Mutations in a minibinder designed against ureidoglycolate hydrolase

The target is a bacterial ureidoglycolate hydrolase.

Target sequence: MPSSNNPLTLKPAPLAADAFAPFGQVITARADGERFGPQDAQLDLGQGTPRFYIMRLSARALEIPRITRHRRVTQCLASVGGKDWWLVVAPPGDTPTVDDIRAFTVPGDVAVKLHVGTWHAGPYFAGDSASFFNLELADTNQVDHDNLDLMDEFGCGLRLAPASEG

Starting binder sequence: MSYEYTPEEREELRRVFLEILKKYGLPDLVDDALDFFLRYGSAVNMSPSRLKKAFERYAPYWAEEAKRNGAAFFLAARLASESR

Predicted complex (target, then binder):
């Protein structure tokens, strides 16, 4: 019987730049003529060949057994087609505490950039499938994919509990 | 509910942040770092003692980003919030 006995429940908060700041940057629409500056996502793509593709995902359980980090890239994600979605994050570091894990609702008209080393789980979403623009490196999935098993580290998994309305 | 930090709490956090940032060679970034973390803490309703512990625990990793990006790392969220 697979179960996360007594999982910690996370209710996603609306994505906000200040609340997301330790984990990454929120990428919002900007006027075409604006110059590059600190409010833009500060990307680190230099440790490999950048890969930008659309990642198609089937529906996933909202029981979260693990979180993942990338140590060589600032991964960016955005939904295709304006679909809102959910992301779980923890600060960079070898052993985040469960109290520092946060969940966010990401609007379909923005993207996120994850800082190098940010722990994350997702994308999660409503419906049977969803697609996501994904910027990372060509070898991220092969050589840059640390996993942290939540039962091993915290004695419990996580359950994501989005609002049923919306 | 957003946590509002008193002047006394801000000064104590500044002193703690400065001592930590000195260890990483970044004392000149203390006021930018303080603004960044007070905004985060307020947005997530985090007490001063929780914010201090978070900074202490994760400083090596945030310091590495700050060495790469300087003050820009700490200013990004404020500029995004204020660009309205």
């Amino acid at each position: 019987m697979p179960s996360s006995n007594n999982p910690l429940t996370l209710k996603p908060a609306p994505l906000a730049a200040d609340a997301f700041a330790p984990f990454g940057q929120v990428i919002t629409a900007r006027a075409d003529g604006e110059r590059f500056g600190p409010q833009d996502a500060q990307l680190d793509l230099g440790q490999g060949t950048p890969r930008f593709y659309i990642m198609r995902l089937s529906a996933r359980a909202l029981e979260i057994p693990r979180i993942t980090r990338h140590r060589r890239v600032t991964q960016c994600l955005a939904s295709v087609g304006g679909k809102d979605w959910w992301l779980v994050v923890a600060p960079p570091g070898d052993t985040p505490t469960v109290d520092d894990i946060r969940a966010f609702t990401v609007p379909g008209d923005v993207a996120v950039k994850l800082h190098v080393g940010t722990w994350h789980a997702g994308p999660y979403f409503a419906g049977d499938s969803a697609s996501f623009f994904n910027l990372e490196l060509a070898d991220t999935n092969q050589v840059d994919h640390d996993n942290l098993d939540l039962m091993d580290e915290f004695g419990c998994g996580l359950r994501l509990a989005p609002a049923s309305e919306g | 509910m957003s946590y509002e930090y008193t002047p006394e709490e801000r000064e104590e956090l500044r002193r703690v942040f400065l001592e930590i940032l000195k260890k990483y060679g970044l004392p000149d970034l203390v006021d930018d770092a303080l603004d960044f973390f007070l905004r985060y803490g307020s947005a997530v309703n985090m007490s001063p003692s929780r914010l201090k512990k978070a900074f202490e625990r994760y400083a090596p990793y945030w310091a590495e980003e700050a060495k790469r990006n300087g003050a820009a790392f700490f200013l990004a969220a404020r500029l995004a919030s204020e660009s309205r």

All structures and outcomes described here are computational predictions, and none has been tested experimentally.

The first trial makes the mutation Y58R in helix 3 of the binder, and predicted affinity decreases sharply. In the starting design, Y58 rests against the target's P91, P96 and D100 and forms hydrogen bonds with D100 and the backbone of T97. With arginine, no reliable binding mode is found. Although arginine could in principle pair with the aspartate, it is probably a poor substitute for a rigid ring lying against prolines.

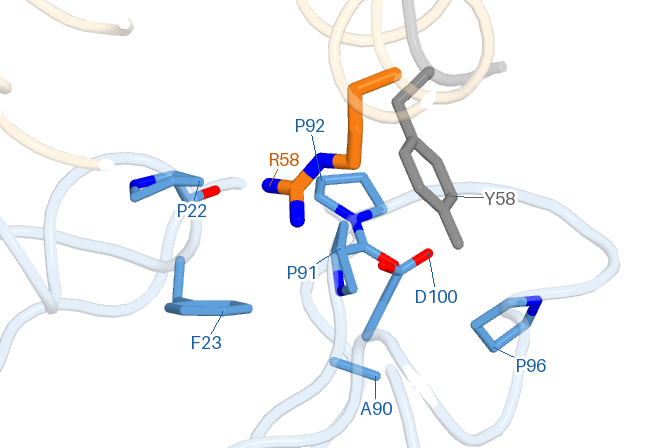
Y58R overlaid on the earlier pose near target P91, P96 and D100, with the old side chain in gray, the new one in orange and target residues in blue. Here and below, any dashes link polar atoms that lie close in one sampled model; some don't hold up in repeat predictions, and the text doesn't count them.

Y61H, one turn further along the same helix, gives a much poorer predicted binder than the starting design. The tyrosine lies over P92 and G93 in a target loop, whereas the histidine variant cannot be placed with confidence. Proline and glycine offer a surface well suited to a broad aromatic face, which the smaller, more polar histidine may cover inadequately.

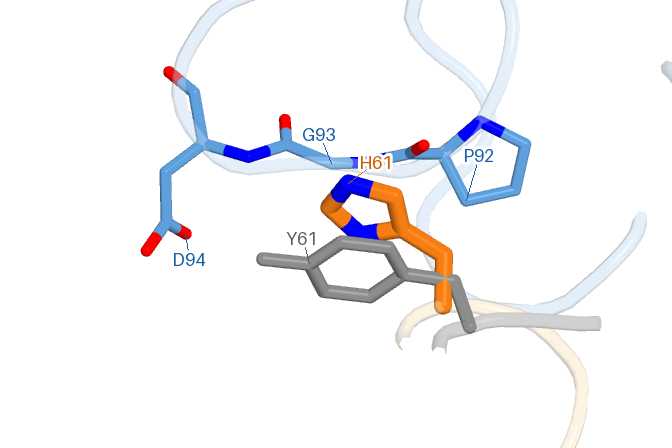
Y61H overlaid on the earlier pose, beside target P92, G93 and D94.

In helix 2, the predicted effect of Y40D is strongly negative. The binder's Y40 sits against A19 and P22 of a target helix, and with aspartate the position of the binder becomes uncertain. A likely reason is that a short, charged side chain cannot cover these nonpolar residues and is costly to shield from water.

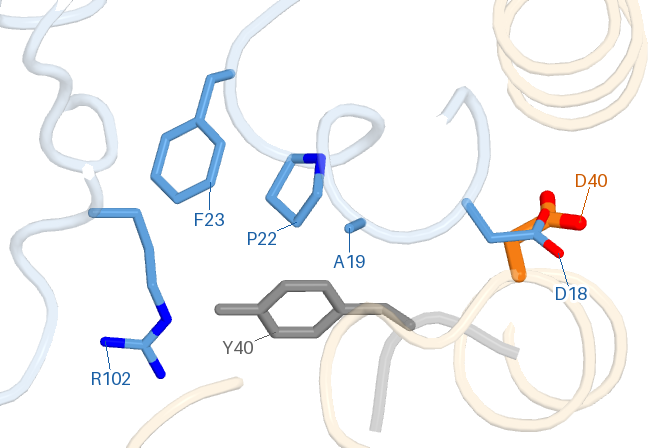
Y40D overlaid on the earlier pose, near target D18, A19, P22 and R102.

The next trial, A77S in helix 4, also brings a large decrease in predicted affinity. The alanine only grazes the target's A17, D18 and A21, and the serine variant yields no dependable complex. Such light contact does not explain so large a change, though serine's polarity or its weaker preference for helices could contribute.

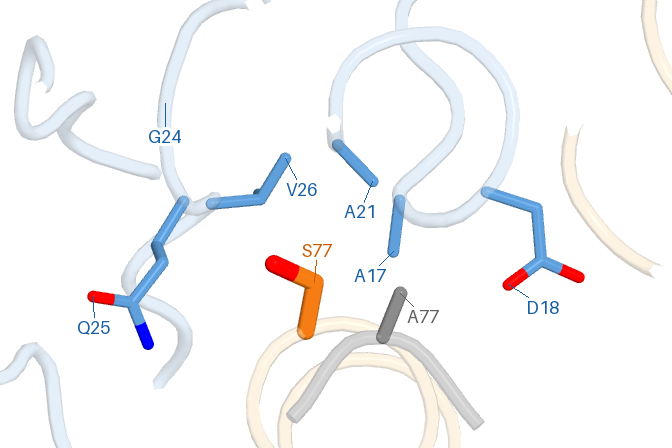
A77S with the surrounding target residues, including A17, D18 and A21.

With R68E in helix 3, the design is a far poorer predicted binder. The arginine is only just within reach of the target's D44, and the glutamate variant has no well-defined placement. Reversing the charge plausibly turns attraction to this aspartate into repulsion, which could matter even without close contact.

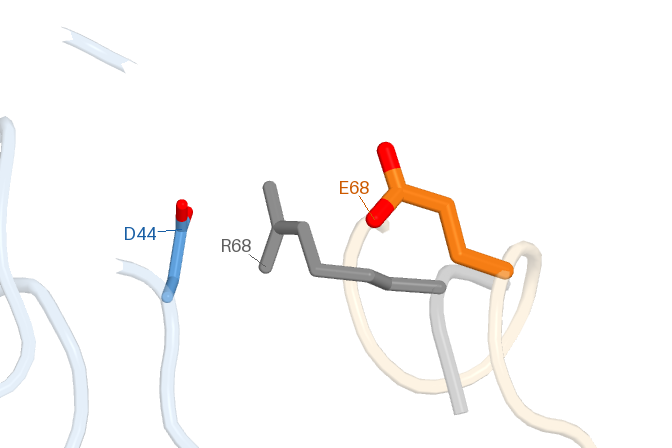
R68E overlaid on the earlier pose, opposite target D44.

Returning to binder position 40, Y40M decreases predicted affinity steeply. The tyrosine's packing against the target's A19 and P22 gives way to an uncertain binding mode. Since methionine is nonpolar and still fares as poorly as aspartate, hydrophobicity alone appears insufficient, and the flat, rigid shape of the ring may be what counts.

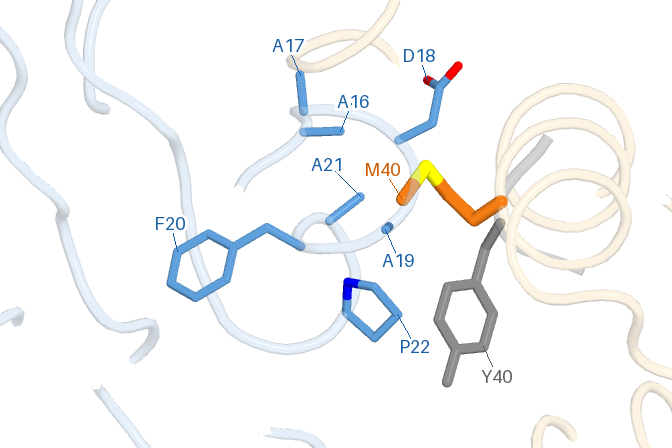
Y40M overlaid on the earlier pose, beside the target segment from A16 to P22.

Y40F leaves predicted affinity essentially unchanged. Phenylalanine meets the target's A19 and P22 just as tyrosine does, and the binder's V44 additionally comes against the target's R102. Together with the other substitutions here, this suggests that the aromatic ring is the important feature and that the hydroxyl is dispensable in this design. With no advantage to the mutation, the starting sequence remains the best design so far.

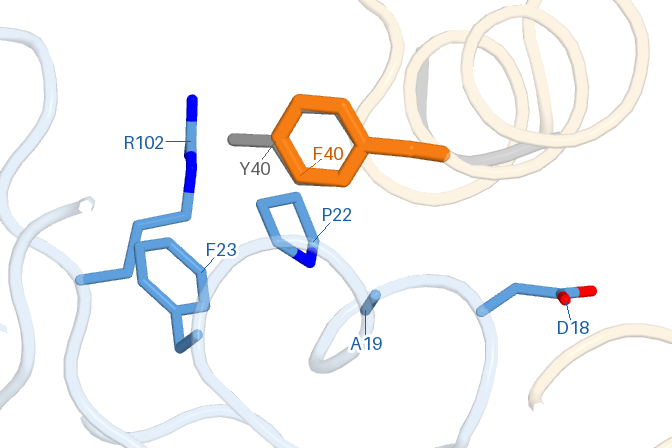
Y40F among target D18, A19, P22, F23 and R102.

The mutation A54M, in helix 3, produces a better predicted binder. Alanine makes no consistent contact with the target, but the longer methionine reaches P22. The binder's W62, already resting on that proline, also gains contact with the target's P91 and P92. Methionine seems to fill unused space and help the helix settle against this proline-rich surface. A54M is carried forward into the best design so far.

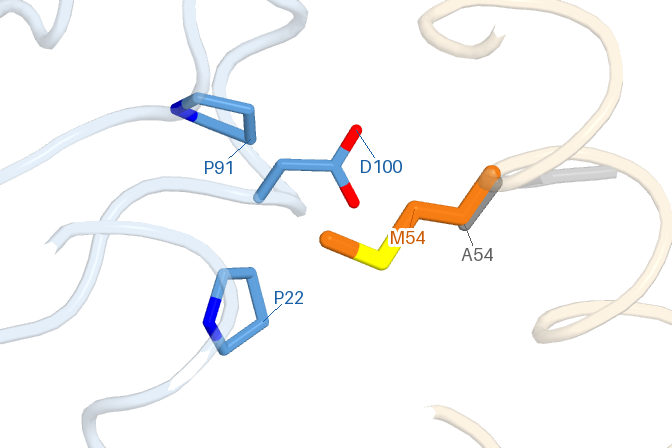
A54M with target P22, P91 and D100.

On this new background, Y58E has a large negative predicted effect. The tyrosine's contacts with the target's P91, P96, T97 and D100 are replaced by no convincing arrangement at all. Glutamate would bring a negative charge close to D100, but arginine is also poorly tolerated here. The common explanation is more likely the loss of a side chain that combines ring packing with hydrogen bonding.

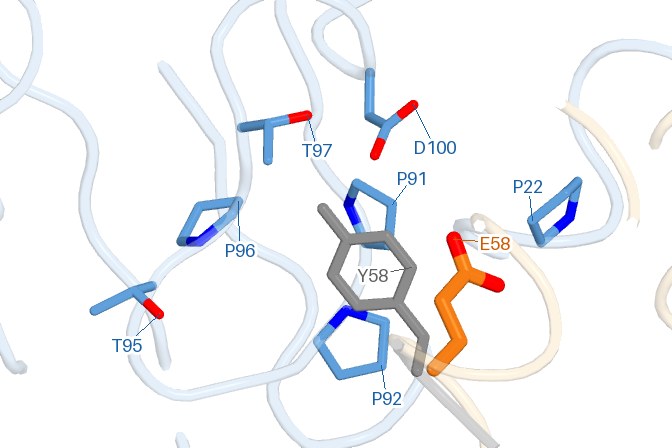
Y58E overlaid on the earlier pose, near target P91, P96, T97 and D100.

Predicted affinity increases with P27E, in a binder loop. Neither proline nor glutamate makes sustained contact with the target, so the interface offers no direct explanation. A change in loop conformation or overall charge is possible, but remains speculation. The best design so far now contains both A54M and P27E.

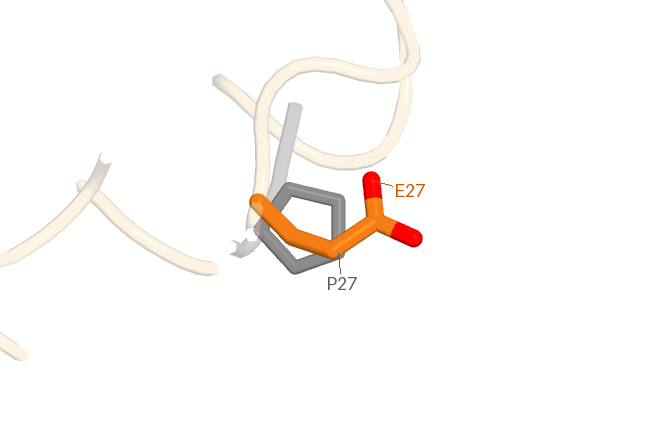
P27E, with no target residue near enough to be shown.

L79A, in helix 4, makes the design a poorer predicted binder. Leucine lies against the target's P38, and alanine still touches P38 as well as Q39. Elsewhere, however, the binder's Y40 loses its packing on the target's F23 and a hydrogen bond to R102, both present in the best design so far. The smaller side chain may let the binder shift toward this loop at the expense of helix 2. Leucine is retained.

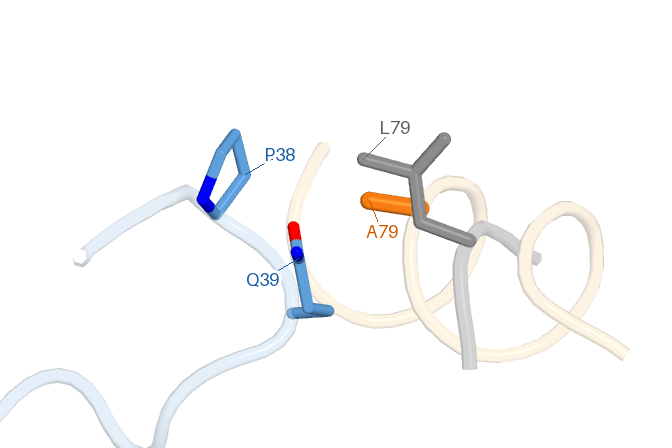
L79A beside target P38 and Q39.

A large decrease in predicted affinity follows Y40R. At this stage the tyrosine contacts the target's A19, P22 and F23 and hydrogen bonds to R102, while the arginine variant has no trustworthy binding mode. Repulsion from R102 may play a part, but the reading that fits aspartate, methionine, phenylalanine and arginine alike is that this position needs an aromatic ring.

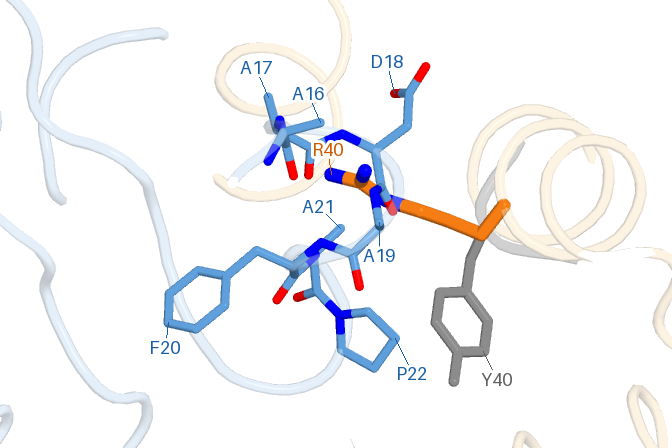
Y40R overlaid on the earlier pose, near target A19, A21 and P22.

For A76V in helix 4, the predicted effect is again strongly negative. Alanine lightly brushes the target's Q25, P38 and Q39, whereas valine presses against P38 and Q42. The binder's Y40 meanwhile loses its interactions with the target's F23 and R102. The branched side chain may be too bulky for this close approach, so that firmer local contact displaces a more valuable part of the interface.

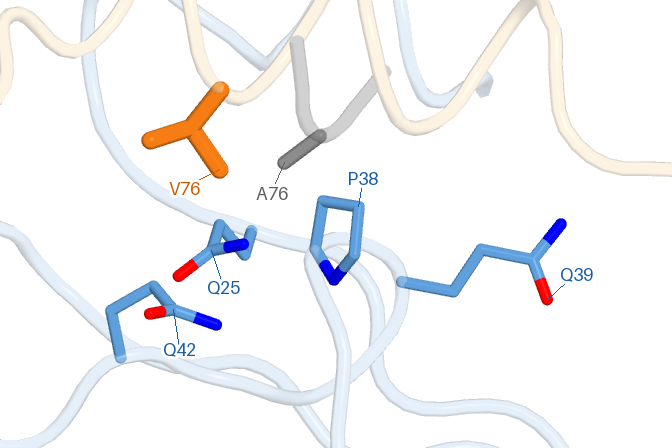
A76V among target Q25, P38, Q39 and Q42.

A76G at the same position likewise gives a much poorer predicted binder. Glycine keeps the faint contacts with the target's Q25, P38 and Q39, and the binder's A72 gains one with Q42. In helix 2, however, F36, R39 and Y40 lose their packing on the target's P22, D18 and F23, respectively. Glycine may loosen helix 4 or alter its seating. Since both larger and smaller residues disturb helix 2, alanine appears to provide the spacing the interface needs, and it stays.

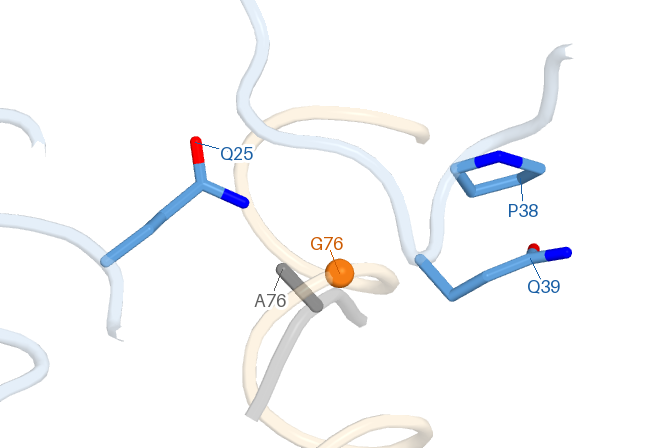
A76G with target Q25, P38 and Q39.

The trial of F36M, in helix 2, increases predicted affinity. Phenylalanine touches the target's A21 and P22, while methionine keeps only A21. The neighbouring binder residue F37 takes up contact with P22, and the binder's A72 meets the target's Q42, although M54 no longer reaches the target's P91. The flexible methionine may allow a better overall fit while P22 stays covered by an aromatic ring. F36M joins A54M and P27E in the best design so far.

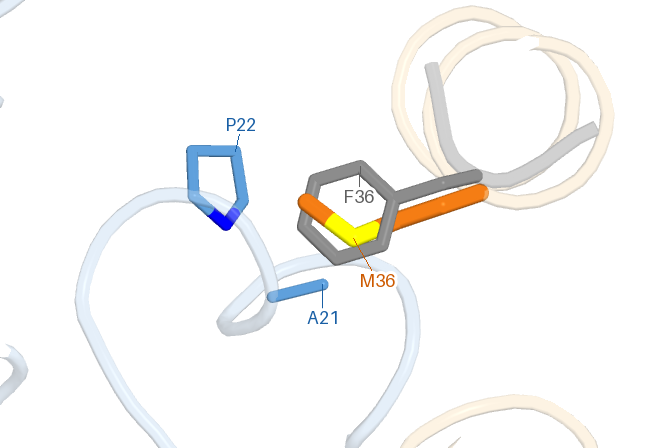
F36M next to target A21 and P22.

Predicted affinity decreases with L79K in helix 4. The leucine now lies against both P38 and Q39 of the target, but lysine makes no lasting contact, and the binder's L75 meets P38 instead. The charged side chain probably prefers solvent, and L75 does not appear to compensate fully. As with alanine, the result suggests that a sizeable nonpolar residue suits this position.

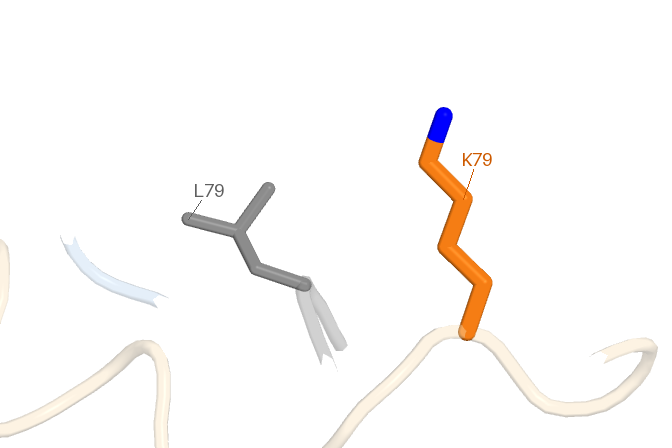
L79K with the earlier binder overlaid on the new pose, and no target residue near enough to be shown.

E65W, in helix 3, has a negative predicted effect. The glutamate forms a salt bridge with the target's K113, rests against H115 and hydrogen bonds to the backbone of V116. Tryptophan instead lies against the target's D44, T74 and V116. Its large nonpolar surface apparently does not make up for the lost charge pairing and hydrogen bond, so the glutamate is kept.

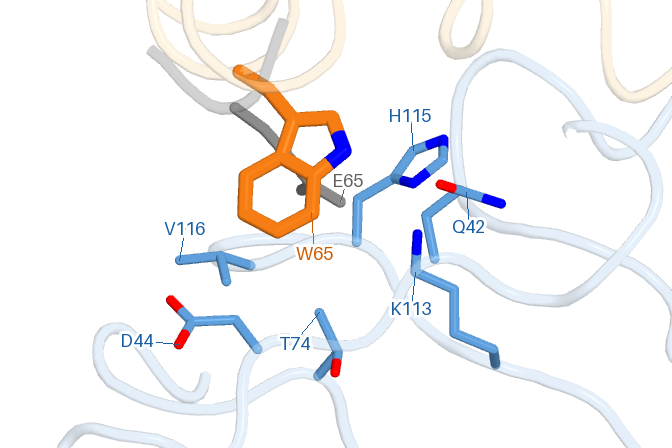
E65W among target D44, T74, K113, H115 and V116.

The best design overall carries P27E, F36M and A54M. It is a far better predicted binder than the starting design, and its interface is modelled with confidence.

Final binder sequence: MSYEYTPEEREELRRVFLEILKKYGLEDLVDDALDMFLRYGSAVNMSPSRLKKMFERYAPYWAEEAKRNGAAFFLAARLASESR

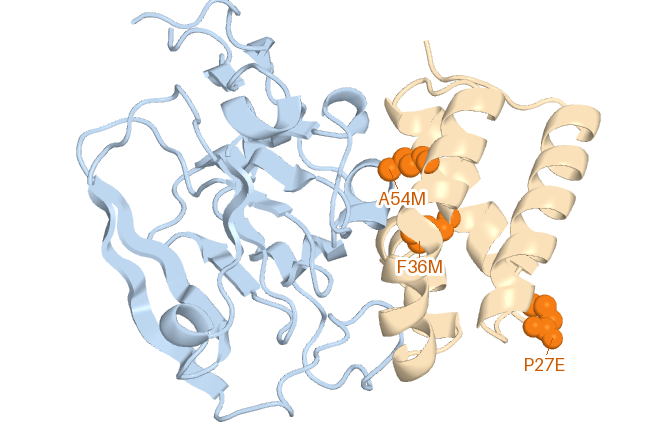
The final complex, with the target in pale blue, the binder in pale orange and the side chains that differ from the start as orange spheres.

The predictions favor a binder that covers this target's prolines with aromatic and other nonpolar side chains. The target's P22 is central, contacted by the binder's F37, Y40, M54 and W62. Binder position 40 is best kept aromatic, and methionine is preferred to alanine at 54 and to phenylalanine at 36. Against the target loop around P91 to P96, tyrosine is favored at binder positions 58 and 61, with Y58 also supplying hydrogen bonds. In helix 4, the preference is for alanine at 76 and 77 and for leucine at 79, facing the target's P38 and Q39.

Around this core, the predictions favor complementary charges: binder E65 pairs with target K113, and binder R68 forms a salt bridge with target D44 in the final design. The binder's R39 and R50 similarly pair with the target's D18 and D100, though neither is varied here. Glutamate is also preferred to proline at binder position 27, for reasons the contacts do not reveal. The changes to avoid, as modelled, are removing the ring at binder position 40, replacing the tyrosines at 58 or 61 with charged or smaller polar residues, altering the size or polarity of the two helix 4 alanines, shortening or charging L79, and giving up the charge pairing at 65 or 68.